# Substitutions in an antibody Fv against an MmcQ/YjbR family protein

The starting design was an antibody Fv, modelled with its CDR-H3 loop lying across strand and helix residues of an MmcQ/YjbR family DNA-binding protein from Phenylobacterium.

Starting design: VH: EVQLVQSGAEVKKPGSSVKVSCKASGYTFTDYYMHWVRQAPGQGLEWIGEIDPEDGTTKYNQKFKDRATLTVDKSTSTAYMELSSLRSEDTAVYYCARQNKYRALSLDFVWGQGTLVTVSS VL: DIQMTQSPSSVSASVGDRVTITCKASQSIGNFLAWYQQKPGKSPKLLIYKGYDLQSGVPSRFSDSGSGTDFTLTISSLQPEDFATYFCQQLYSDVFTFGGGTKVEIK

Target: MVTPDNLRHLALLLPETQEGDDHGKPAFLVGKKIFCTLSEEAAVVRLAAEDQHNLLEDGVIEAIPGYWGRKGWTRVHLPAADEARVKTLPRLAWDGVAPKRIPRP

Backbone model:
Amino acid sequence: MVTPDNLRHLALLLPETQEGDDHGKPAFLVGKKIFCTLSEEAAVVRLAAEDQHNLLEDGVIEAIPGYWGRKGWTRVHLPAADEARVKTLPRLAWDGVAPKRIPRP
Amino acid sequence: EVQLVQSGAEVKKPGSSVKVSCKASGYTFTDYYMHWVRQAPGQGLEWIGEIDPEDGTTKYNQKFKDRATLTVDKSTSTAYMELSSLRSEDTAVYYCARQNKYRALSLDFVWGQGTLVTVSS
Amino acid sequence: DIQMTQSPSSVSASVGDRVTITCKASQSIGNFLAWYQQKPGKSPKLLIYKGYDLQSGVPSRFSDSGSGTDFTLTISSLQPEDFATYFCQQLYSDVFTFGGGTKVEIK
Repeated sequence: MVTPDNLRHLALLLPETQEGDDHGKPAFLVGKKIFCTLSEEAAVVRLAAEDQHNLLEDGVIEAIPGYWGRKGWTRVHLPAADEARVKTLPRLAWDGVAPKRIPRP
Repeated sequence: EVQLVQSGAEVKKPGSSVKVSCKASGYTFTDYYMHWVRQAPGQGLEWIGEIDPEDGTTKYNQKFKDRATLTVDKSTSTAYMELSSLRSEDTAVYYCARQNKYRALSLDFVWGQGTLVTVSS
Repeated sequence: DIQMTQSPSSVSASVGDRVTITCKASQSIGNFLAWYQQKPGKSPKLLIYKGYDLQSGVPSRFSDSGSGTDFTLTISSLQPEDFATYFCQQLYSDVFTFGGGTKVEIK
């Protein structure tokens, strides 16, 4: 099972990523652009449309309903999610917001 | 200090067009969606549309899509809303409001001061 | 588009009164509804939003309830600064729509 602390660690390894706060939740940013937030049993990531579509899994990885989901915001239920899939999410989300000047590893 | 400063009040005749400006300062213009909302006297708010200043992508309320045009000028950090074929029912205060593109469930909209557009003969 | 029907259109009340305002959505919007307060000559101010996993702070006398299509804003004990117009807004669809507003007036 992937914990919020595991994802926090993975997010902070990404180039120029900083930890901030979003309404009392840990948030991970490049510049001022949030790509991931964490709560006790969930993560919210901003994904490109193709990645979001390919990763949906009822009850586990779901687009936030309505407007926000259509902008790429995706909720992950950490206790239920496959460990390998979840660990890829910070990089996918980061790639969508990081400036092009930052080399991709 | 984040500010959205809108152009001044306008009086227009039916059938004409109006173009309201919204000058942004104190933040990275292209990191925020710009929304336009209007409010007729004594009535509720009505969403007109949004524009992404980075690439000019727009979405419109279907009621306005044939008459409203949202544009931006990135070099001056200014958003524009143009409404054509004006009628008396278009008399309203027009607001711009920015929304953070990179924060889920962003509710920290910043609003312009409003621009009164009066349509009368 | 999702229609938001708000009632009543106005209410006359005294300081200390309990005020209840309702909004109905023409289709389910889950809990993606926000309440705004607007005073004359001012732009709208967000009052309450209890989205999927986020909640906004509010003065304790304001509360909201409902999900799906039926929503209620309650002011438990009206204060002088609460005389204003209140709007609901759905945040579910790409086309944001608002209720018609409820003007809360001093009796």

The structures and the effect of every substitution were inferred from a predictive model, not measured. Binder residues are marked VH or VL and numbered sequentially along each chain; unmarked residues belong to the target.

In CDR-H3, VH Tyr102 lay against target Lys33, Arg46 and Val97, while VH Arg103 paired with Asp22. Target Tyr67 was surrounded by VH Glu50, VH Gln99 and VL Phe96. The acidic VH Asp31, VH Glu50, VL Asp53 and VL Asp94 formed salt bridges with target Lys33, Lys71, Arg75 and Arg70, respectively. This design was the first baseline, meaning the best design so far.

## 1. VH Arg103 and VL Tyr52

Changing VH arginine 103 to isoleucine and VL tyrosine 52 to glutamate weakened predicted binding. Isoleucine, being uncharged, gave up the salt bridge to target Asp22 and only grazed its surroundings. The glutamate lost the tyrosine's contact with Arg75 and found no lasting partner. Either loss could have been responsible, and neither substitution was kept.

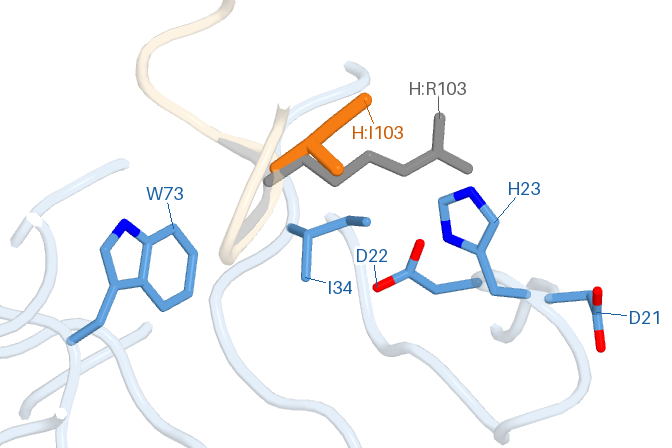
VH arginine 103 (gray) to isoleucine (orange), with target Asp22, His23, Ile34 and Trp73 in blue. Each close-up shows one of several predicted models, with close polar atoms joined by dashes; some don't hold up in repeat predictions, and the text doesn't count them.

## 2. VH Glu50 and VL Tyr52

The variant combining VH glutamate 50 to tyrosine with VL tyrosine 52 to phenylalanine scored far below the baseline. VH Tyr50 still touched target Tyr67, but lacked the glutamate's hydrogen bond to it and the salt bridge to Lys71. VH Gln99 also lost hold of Tyr67, while VL Phe52 lay against Ile64 and Trp68 instead of Arg75. Both substitutions were dropped.

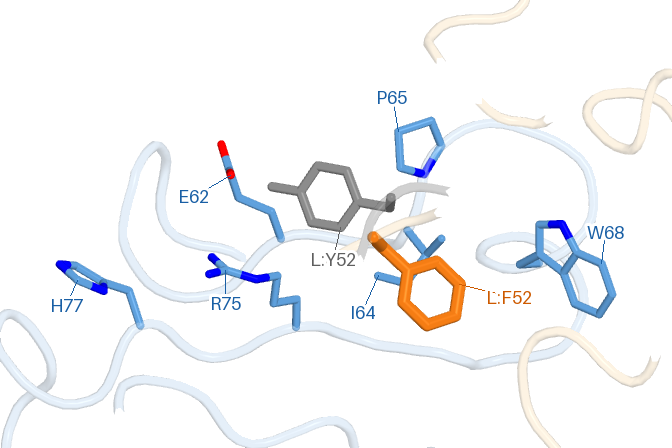
VL tyrosine 52 to phenylalanine, with target Ile64, Pro65, Trp68 and Arg75.

## 3. VL Tyr92

Predicted binding was essentially unchanged by VL tyrosine 92 to valine. In CDR-L3, the tyrosine had rested on target Pro65 and Gly66 and made a backbone hydrogen bond with Tyr67. Valine only brushed Gly66 and Tyr67, suggesting that the ring's contacts contributed little. The baseline kept its tyrosine.

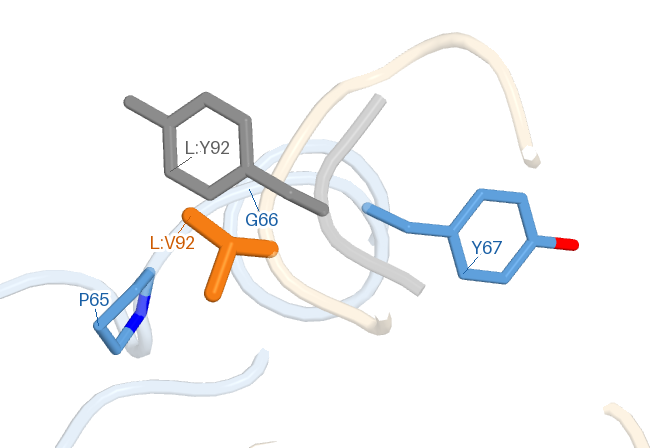
VL tyrosine 92 to valine, beside target Pro65, Gly66 and Tyr67.

## 4. VH Tyr102

Substituting VH tyrosine 102 to glutamate made the Fv far less likely to bind, by the model. The tyrosine had fitted among target Lys33, Arg46 and Val97, its backbone hydrogen-bonded to that of Ile34. An acid might seem suited to those basic neighbours, but the variant could not be placed reliably and was discarded. The ring's broad surface probably mattered more than charge pairing.

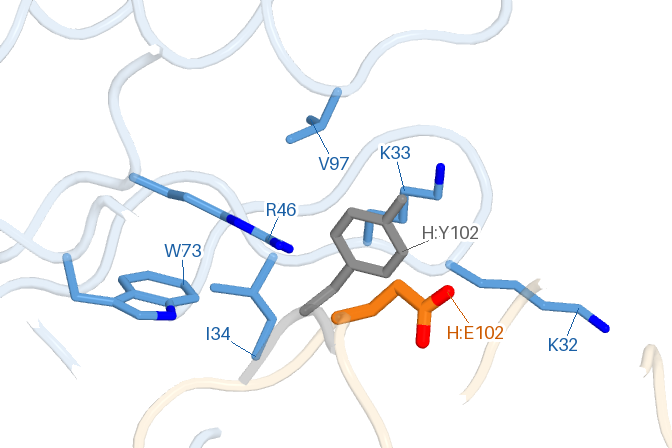
VH tyrosine 102 to glutamate, with target Lys33, Ile34, Arg46 and Val97.

## 5. VH Leu105

With VH leucine 105 to valine, the design scored about level with the baseline. Both side chains leaned on target Trp68, so leucine's extra reach appeared unnecessary at this CDR-H3 position. The substitution was not carried forward.

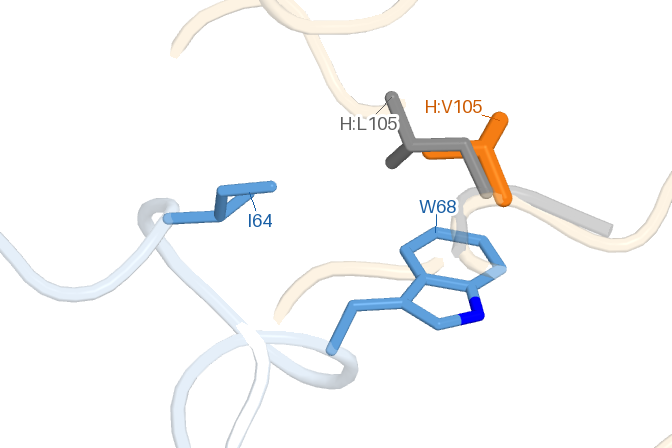
VH leucine 105 to valine, near target Ile64 and Trp68.

## 6. VH Glu50

On its own, VH glutamate 50 to tyrosine was far inferior by the score. The hydrogen bond to target Tyr67 and salt bridge to Lys71 gave way to glancing contact, and VH Asp31 lost its pairing with Lys33. This CDR-H2 substitution, again rejected, was thus enough to cause a large drop without the VL change of variant 2.

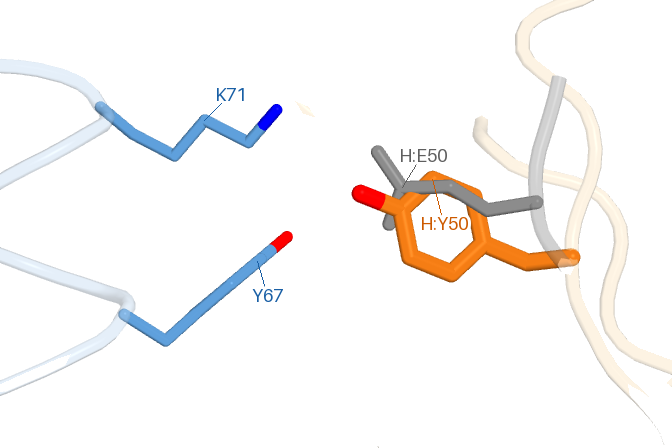
VH glutamate 50 to tyrosine, with target Tyr67 and Lys71.

## 7. VH Tyr102

Predicted binding was much weaker after changing VH tyrosine 102 to aspartate. The short acid still reached target Lys33, but contact with Arg46 and Val97 vanished, as did the backbone bond to Ile34. As with glutamate, a negative charge apparently could not replace the ring, and the baseline stood.

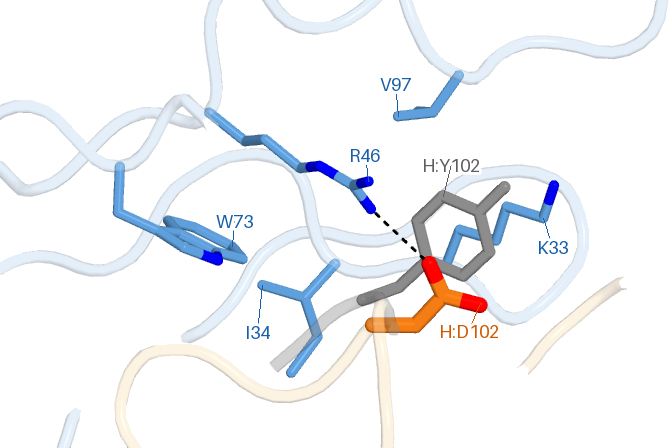
VH tyrosine 102 to aspartate, with target Lys33, Ile34, Arg46 and Val97.

## 8. VH Asn100

The variant carrying VH asparagine 100 to tyrosine scored above the baseline. Asparagine had made no consistent contact, whereas tyrosine hydrogen-bonded to the backbone of target Lys32. Elsewhere, VL Tyr52 gained contact with Val44, and VL Asp53 lost its salt bridge to Arg75. The larger residue may have given CDR-H3 another point of attachment. VH Tyr100 entered the baseline.

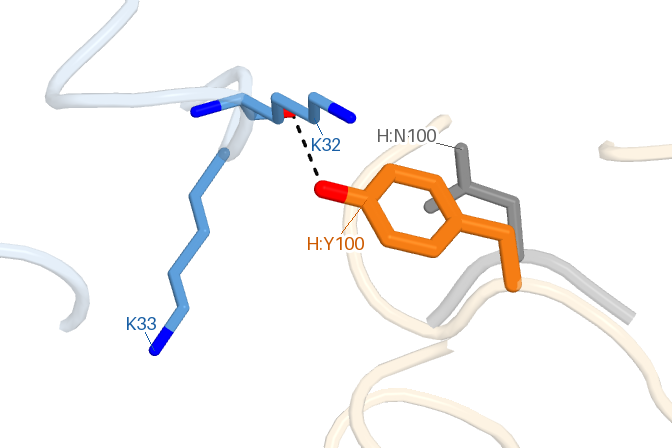
VH asparagine 100 to tyrosine, beside target Lys32 and Lys33.

## 9. VH Glu50 and VL Leu54

Together, VH glutamate 50 to tyrosine and VL leucine 54 to serine left predicted binding far weaker. The serine lost the leucine's contact with target His23. VH Tyr50 this time sat against Tyr67 and hydrogen-bonded to Lys71, but could offer no salt bridge. Read with variant 6, this suggested a need for glutamate's charge or slimmer shape, although the serine may have added to the cost. Neither was retained.

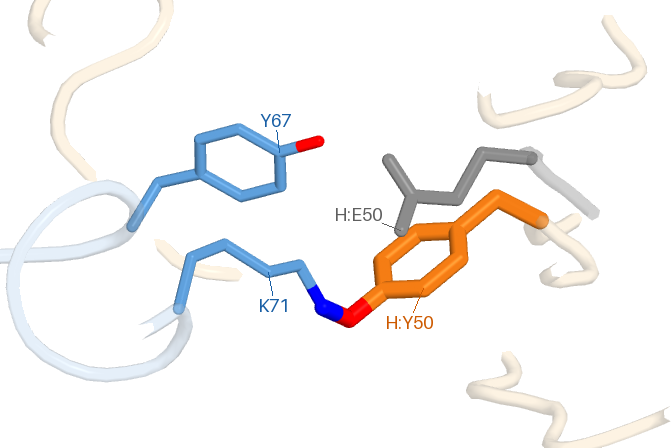
VH glutamate 50 to tyrosine, next to target Tyr67 and Lys71.

## 10. VH Lys101 and VL Phe32

By the model, VH lysine 101 to glutamate with VL phenylalanine 32 to tyrosine made binding far less likely. The lysine had lightly touched target Arg46 and Trp73, and the CDR-L1 phenylalanine had rested on Pro65. The variant had no dependable placement, so contacts could not show which substitution was at fault. Both were set aside.

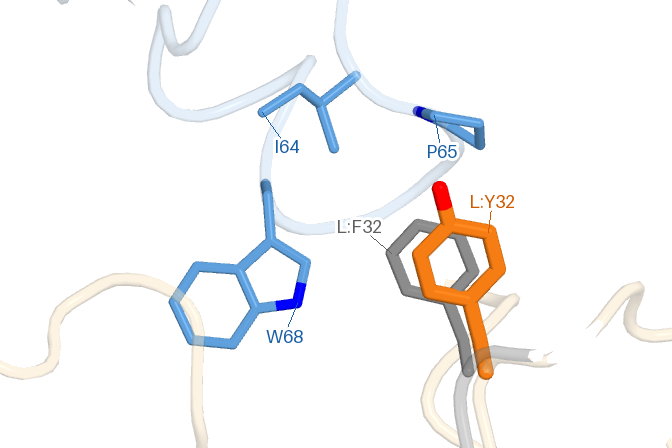
VL phenylalanine 32 to tyrosine, overlaid on the earlier design's pose, with target Ile64, Pro65 and Trp68.

## 11. VH Ala104 and VH Leu105

Changing VH alanine 104 to proline and VH leucine 105 to glutamate strengthened predicted binding. Proline kept alanine's contact with target Trp73 and added Ile34, while glutamate stayed against Trp68. New hydrogen bonds joined VH Arg103 to His23 and VL Tyr49 to Trp68, though VL Tyr52 left Val44 and Ile64. Proline restricts the backbone and may have steadied the loop, but neither substitution was tested alone. Both joined VH Tyr100 in the baseline.

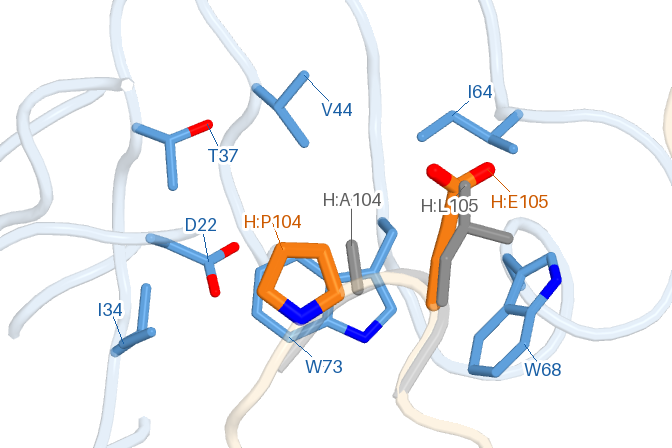
VH alanine 104 to proline and VH leucine 105 to glutamate, with target Ile34, Trp68 and Trp73.

## 12. VH Pro104

VH proline 104 to leucine was roughly equivalent to the baseline by the score. Leucine remained on target Trp73 and exchanged Ile34 for Trp68, which lost its hydrogen bond to VL Tyr49. Proline's rigidity therefore seemed dispensable when another nonpolar side chain filled the space. The baseline retained proline.

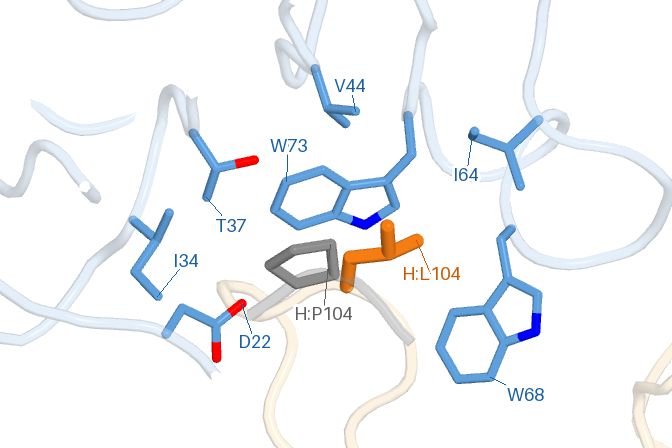
VH proline 104 to leucine, among target Ile34, Val44, Trp68 and Trp73.

## 13. VH Tyr102 and VH Glu105

Pairing VH tyrosine 102 to valine with VH glutamate 105 to valine gave a variant that scored far below the baseline. Its position on the target was uncertain, and it was dropped. Since valine at VH 105 had been tolerated in variant 5, the likelier cause was removal of the ring from target Lys33, Arg46 and Val97.

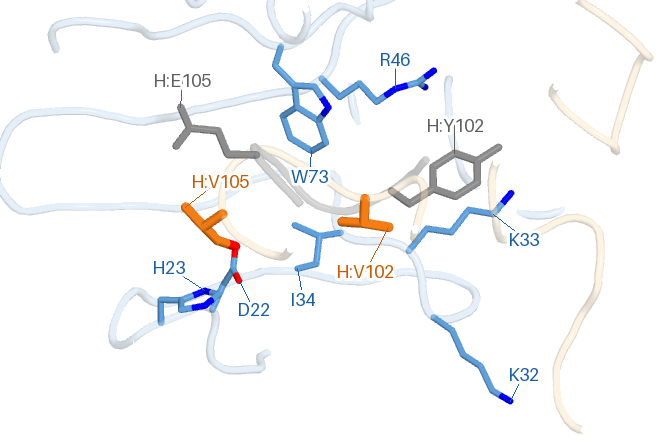
VH tyrosine 102 to valine and VH glutamate 105 to valine, with target Lys33, Ile34, Arg46 and Trp73.

## 14. VH Lys101

Made alone, VH lysine 101 to glutamate sharply weakened predicted binding. The lysine had formed a backbone hydrogen bond with target Arg46, which hardly explained so large an effect, and the variant settled into no reliable arrangement. Charge reversal may have disturbed CDR-H3, and could also have accounted for variant 10. Lysine stayed.

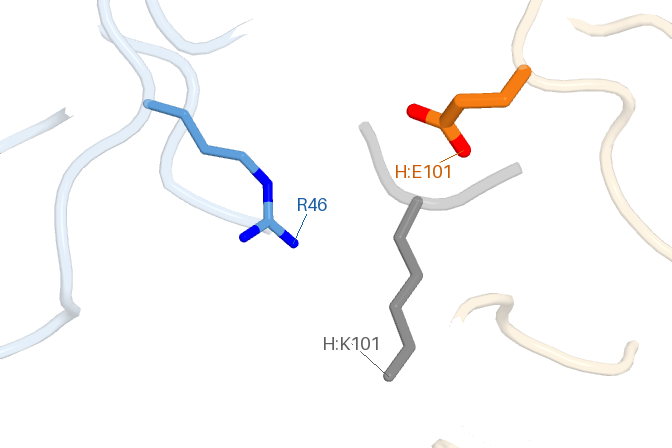
VH lysine 101 to glutamate, overlaid on the earlier design's pose, beside target Arg46.

## 15. VH Tyr102

The variant with VH tyrosine 102 to methionine was greatly inferior by the score. No trustworthy complex emerged to compare with tyrosine's fit against target Lys33, Arg46 and Val97. Methionine is large and nonpolar but flexible, so hydrophobicity alone seemed insufficient; the flat ring, its hydroxyl or both probably mattered. Tyrosine was kept.

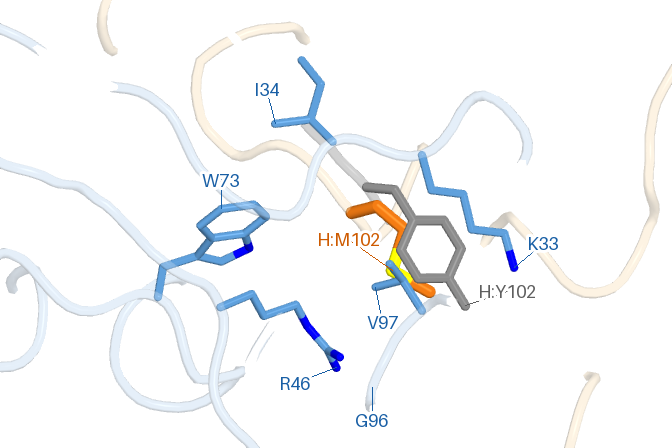
VH tyrosine 102 to methionine, with target Lys33, Ile34, Arg46 and Val97.

## 16. VH Arg103 and VL Tyr92

After changing VH arginine 103 to tyrosine and VL tyrosine 92 to serine, the Fv was much less likely to bind, by the model. VH Tyr103 kept contact with target Ile34 but lost the salt bridge to Asp22 and hydrogen bond to His23. VL Ser92 left Pro65, its backbone bond shifting from Gly66 to Tyr67. Because VL 92 had tolerated valine, losing the arginine was the more probable cause. Neither substitution was adopted.

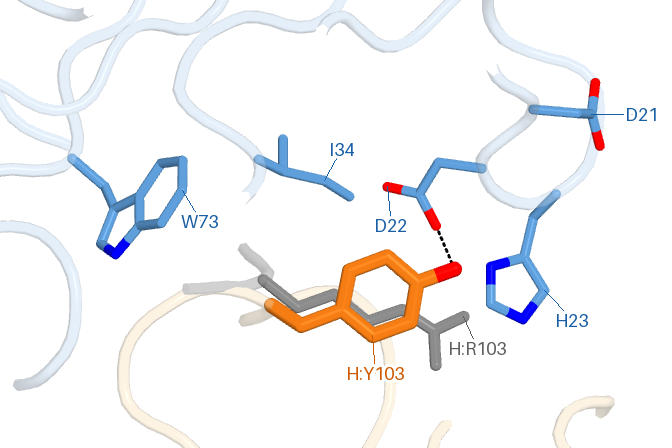
VH arginine 103 to tyrosine, with target Asp22, His23 and Ile34.

## 17. VH Tyr33

Predicted binding was stronger with VH tyrosine 33 to valine. The smaller CDR-H1 residue gave up a hydrogen bond to target Arg46, kept contact with Lys71 and added Tyr67. Backbone hydrogen bonds now linked VH Gln99 and VH Tyr100 to Tyr67, replacing its earlier bonds with VH Glu50 and VH Gln99. VH Asp52 took over the Lys71 salt bridge from VH Glu50, which paired with Arg70. Removing the bulky ring may have allowed this rearrangement, and the valine was kept.

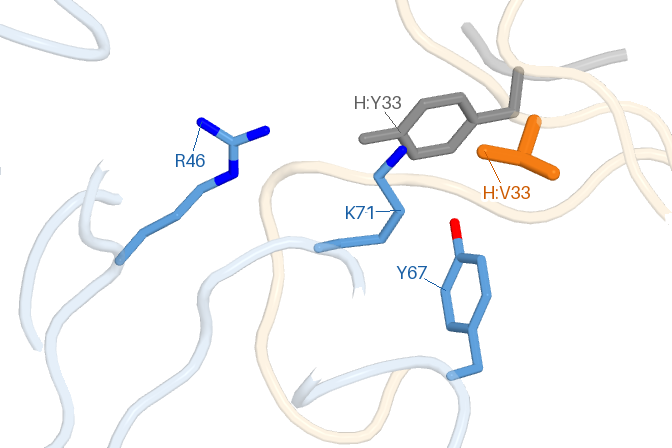
VH tyrosine 33 to valine, with target Arg46, Tyr67 and Lys71.

## The resulting design

Variant 17 was the best overall and scored far above the starting design. It carried VH tyrosine 33 to valine, VH asparagine 100 to tyrosine, VH alanine 104 to proline and VH leucine 105 to glutamate, with VL unchanged.

Final design: VH: EVQLVQSGAEVKKPGSSVKVSCKASGYTFTDYVMHWVRQAPGQGLEWIGEIDPEDGTTKYNQKFKDRATLTVDKSTSTAYMELSSLRSEDTAVYYCARQYKYRPESLDFVWGQGTLVTVSS VL: DIQMTQSPSSVSASVGDRVTITCKASQSIGNFLAWYQQKPGKSPKLLIYKGYDLQSGVPSRFSDSGSGTDFTLTISSLQPEDFATYFCQQLYSDVFTFGGGTKVEIK

Its interface was predicted with confidence. VH Val33, VH His35, VH Gln99 and VL Phe96 enclosed target Tyr67, while VH Glu105, VH Leu107, VL Tyr49 and VL Leu91 gathered around Trp68.

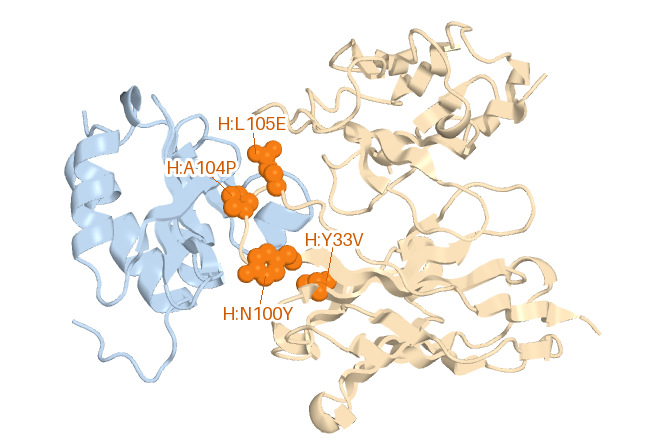
The whole final complex, with the target pale blue, the binder pale orange and the substituted side chains as orange spheres.

## What this target wants from a binder

The predictions favored a CDR-H3 with tyrosine at VH 102, set against target Lys33, Arg46 and Val97, and lysine at VH 101. Arginine at VH 103, facing Asp22 and His23, also appeared valuable, although it was never replaced alone. Glutamate was strongly preferred to tyrosine at VH 50, near the basic Arg70 and Lys71.

Around target Tyr67, the model favored a compact valine at VH 33 and tyrosine at VH 100. There was more freedom at VH 104, where proline or leucine covered Trp73, at VH 105, where leucine, valine or glutamate met Trp68, and at VL 92, which accepted valine.

The substitutions to avoid, by these predictions, were acidic or aliphatic residues at VH 102, glutamate at VH 101, tyrosine at VH 50 and probably neutral residues at VH 103. Although the site was rich in lysine and arginine, preserving the existing acids and aromatic packing was generally favored over adding negative charge.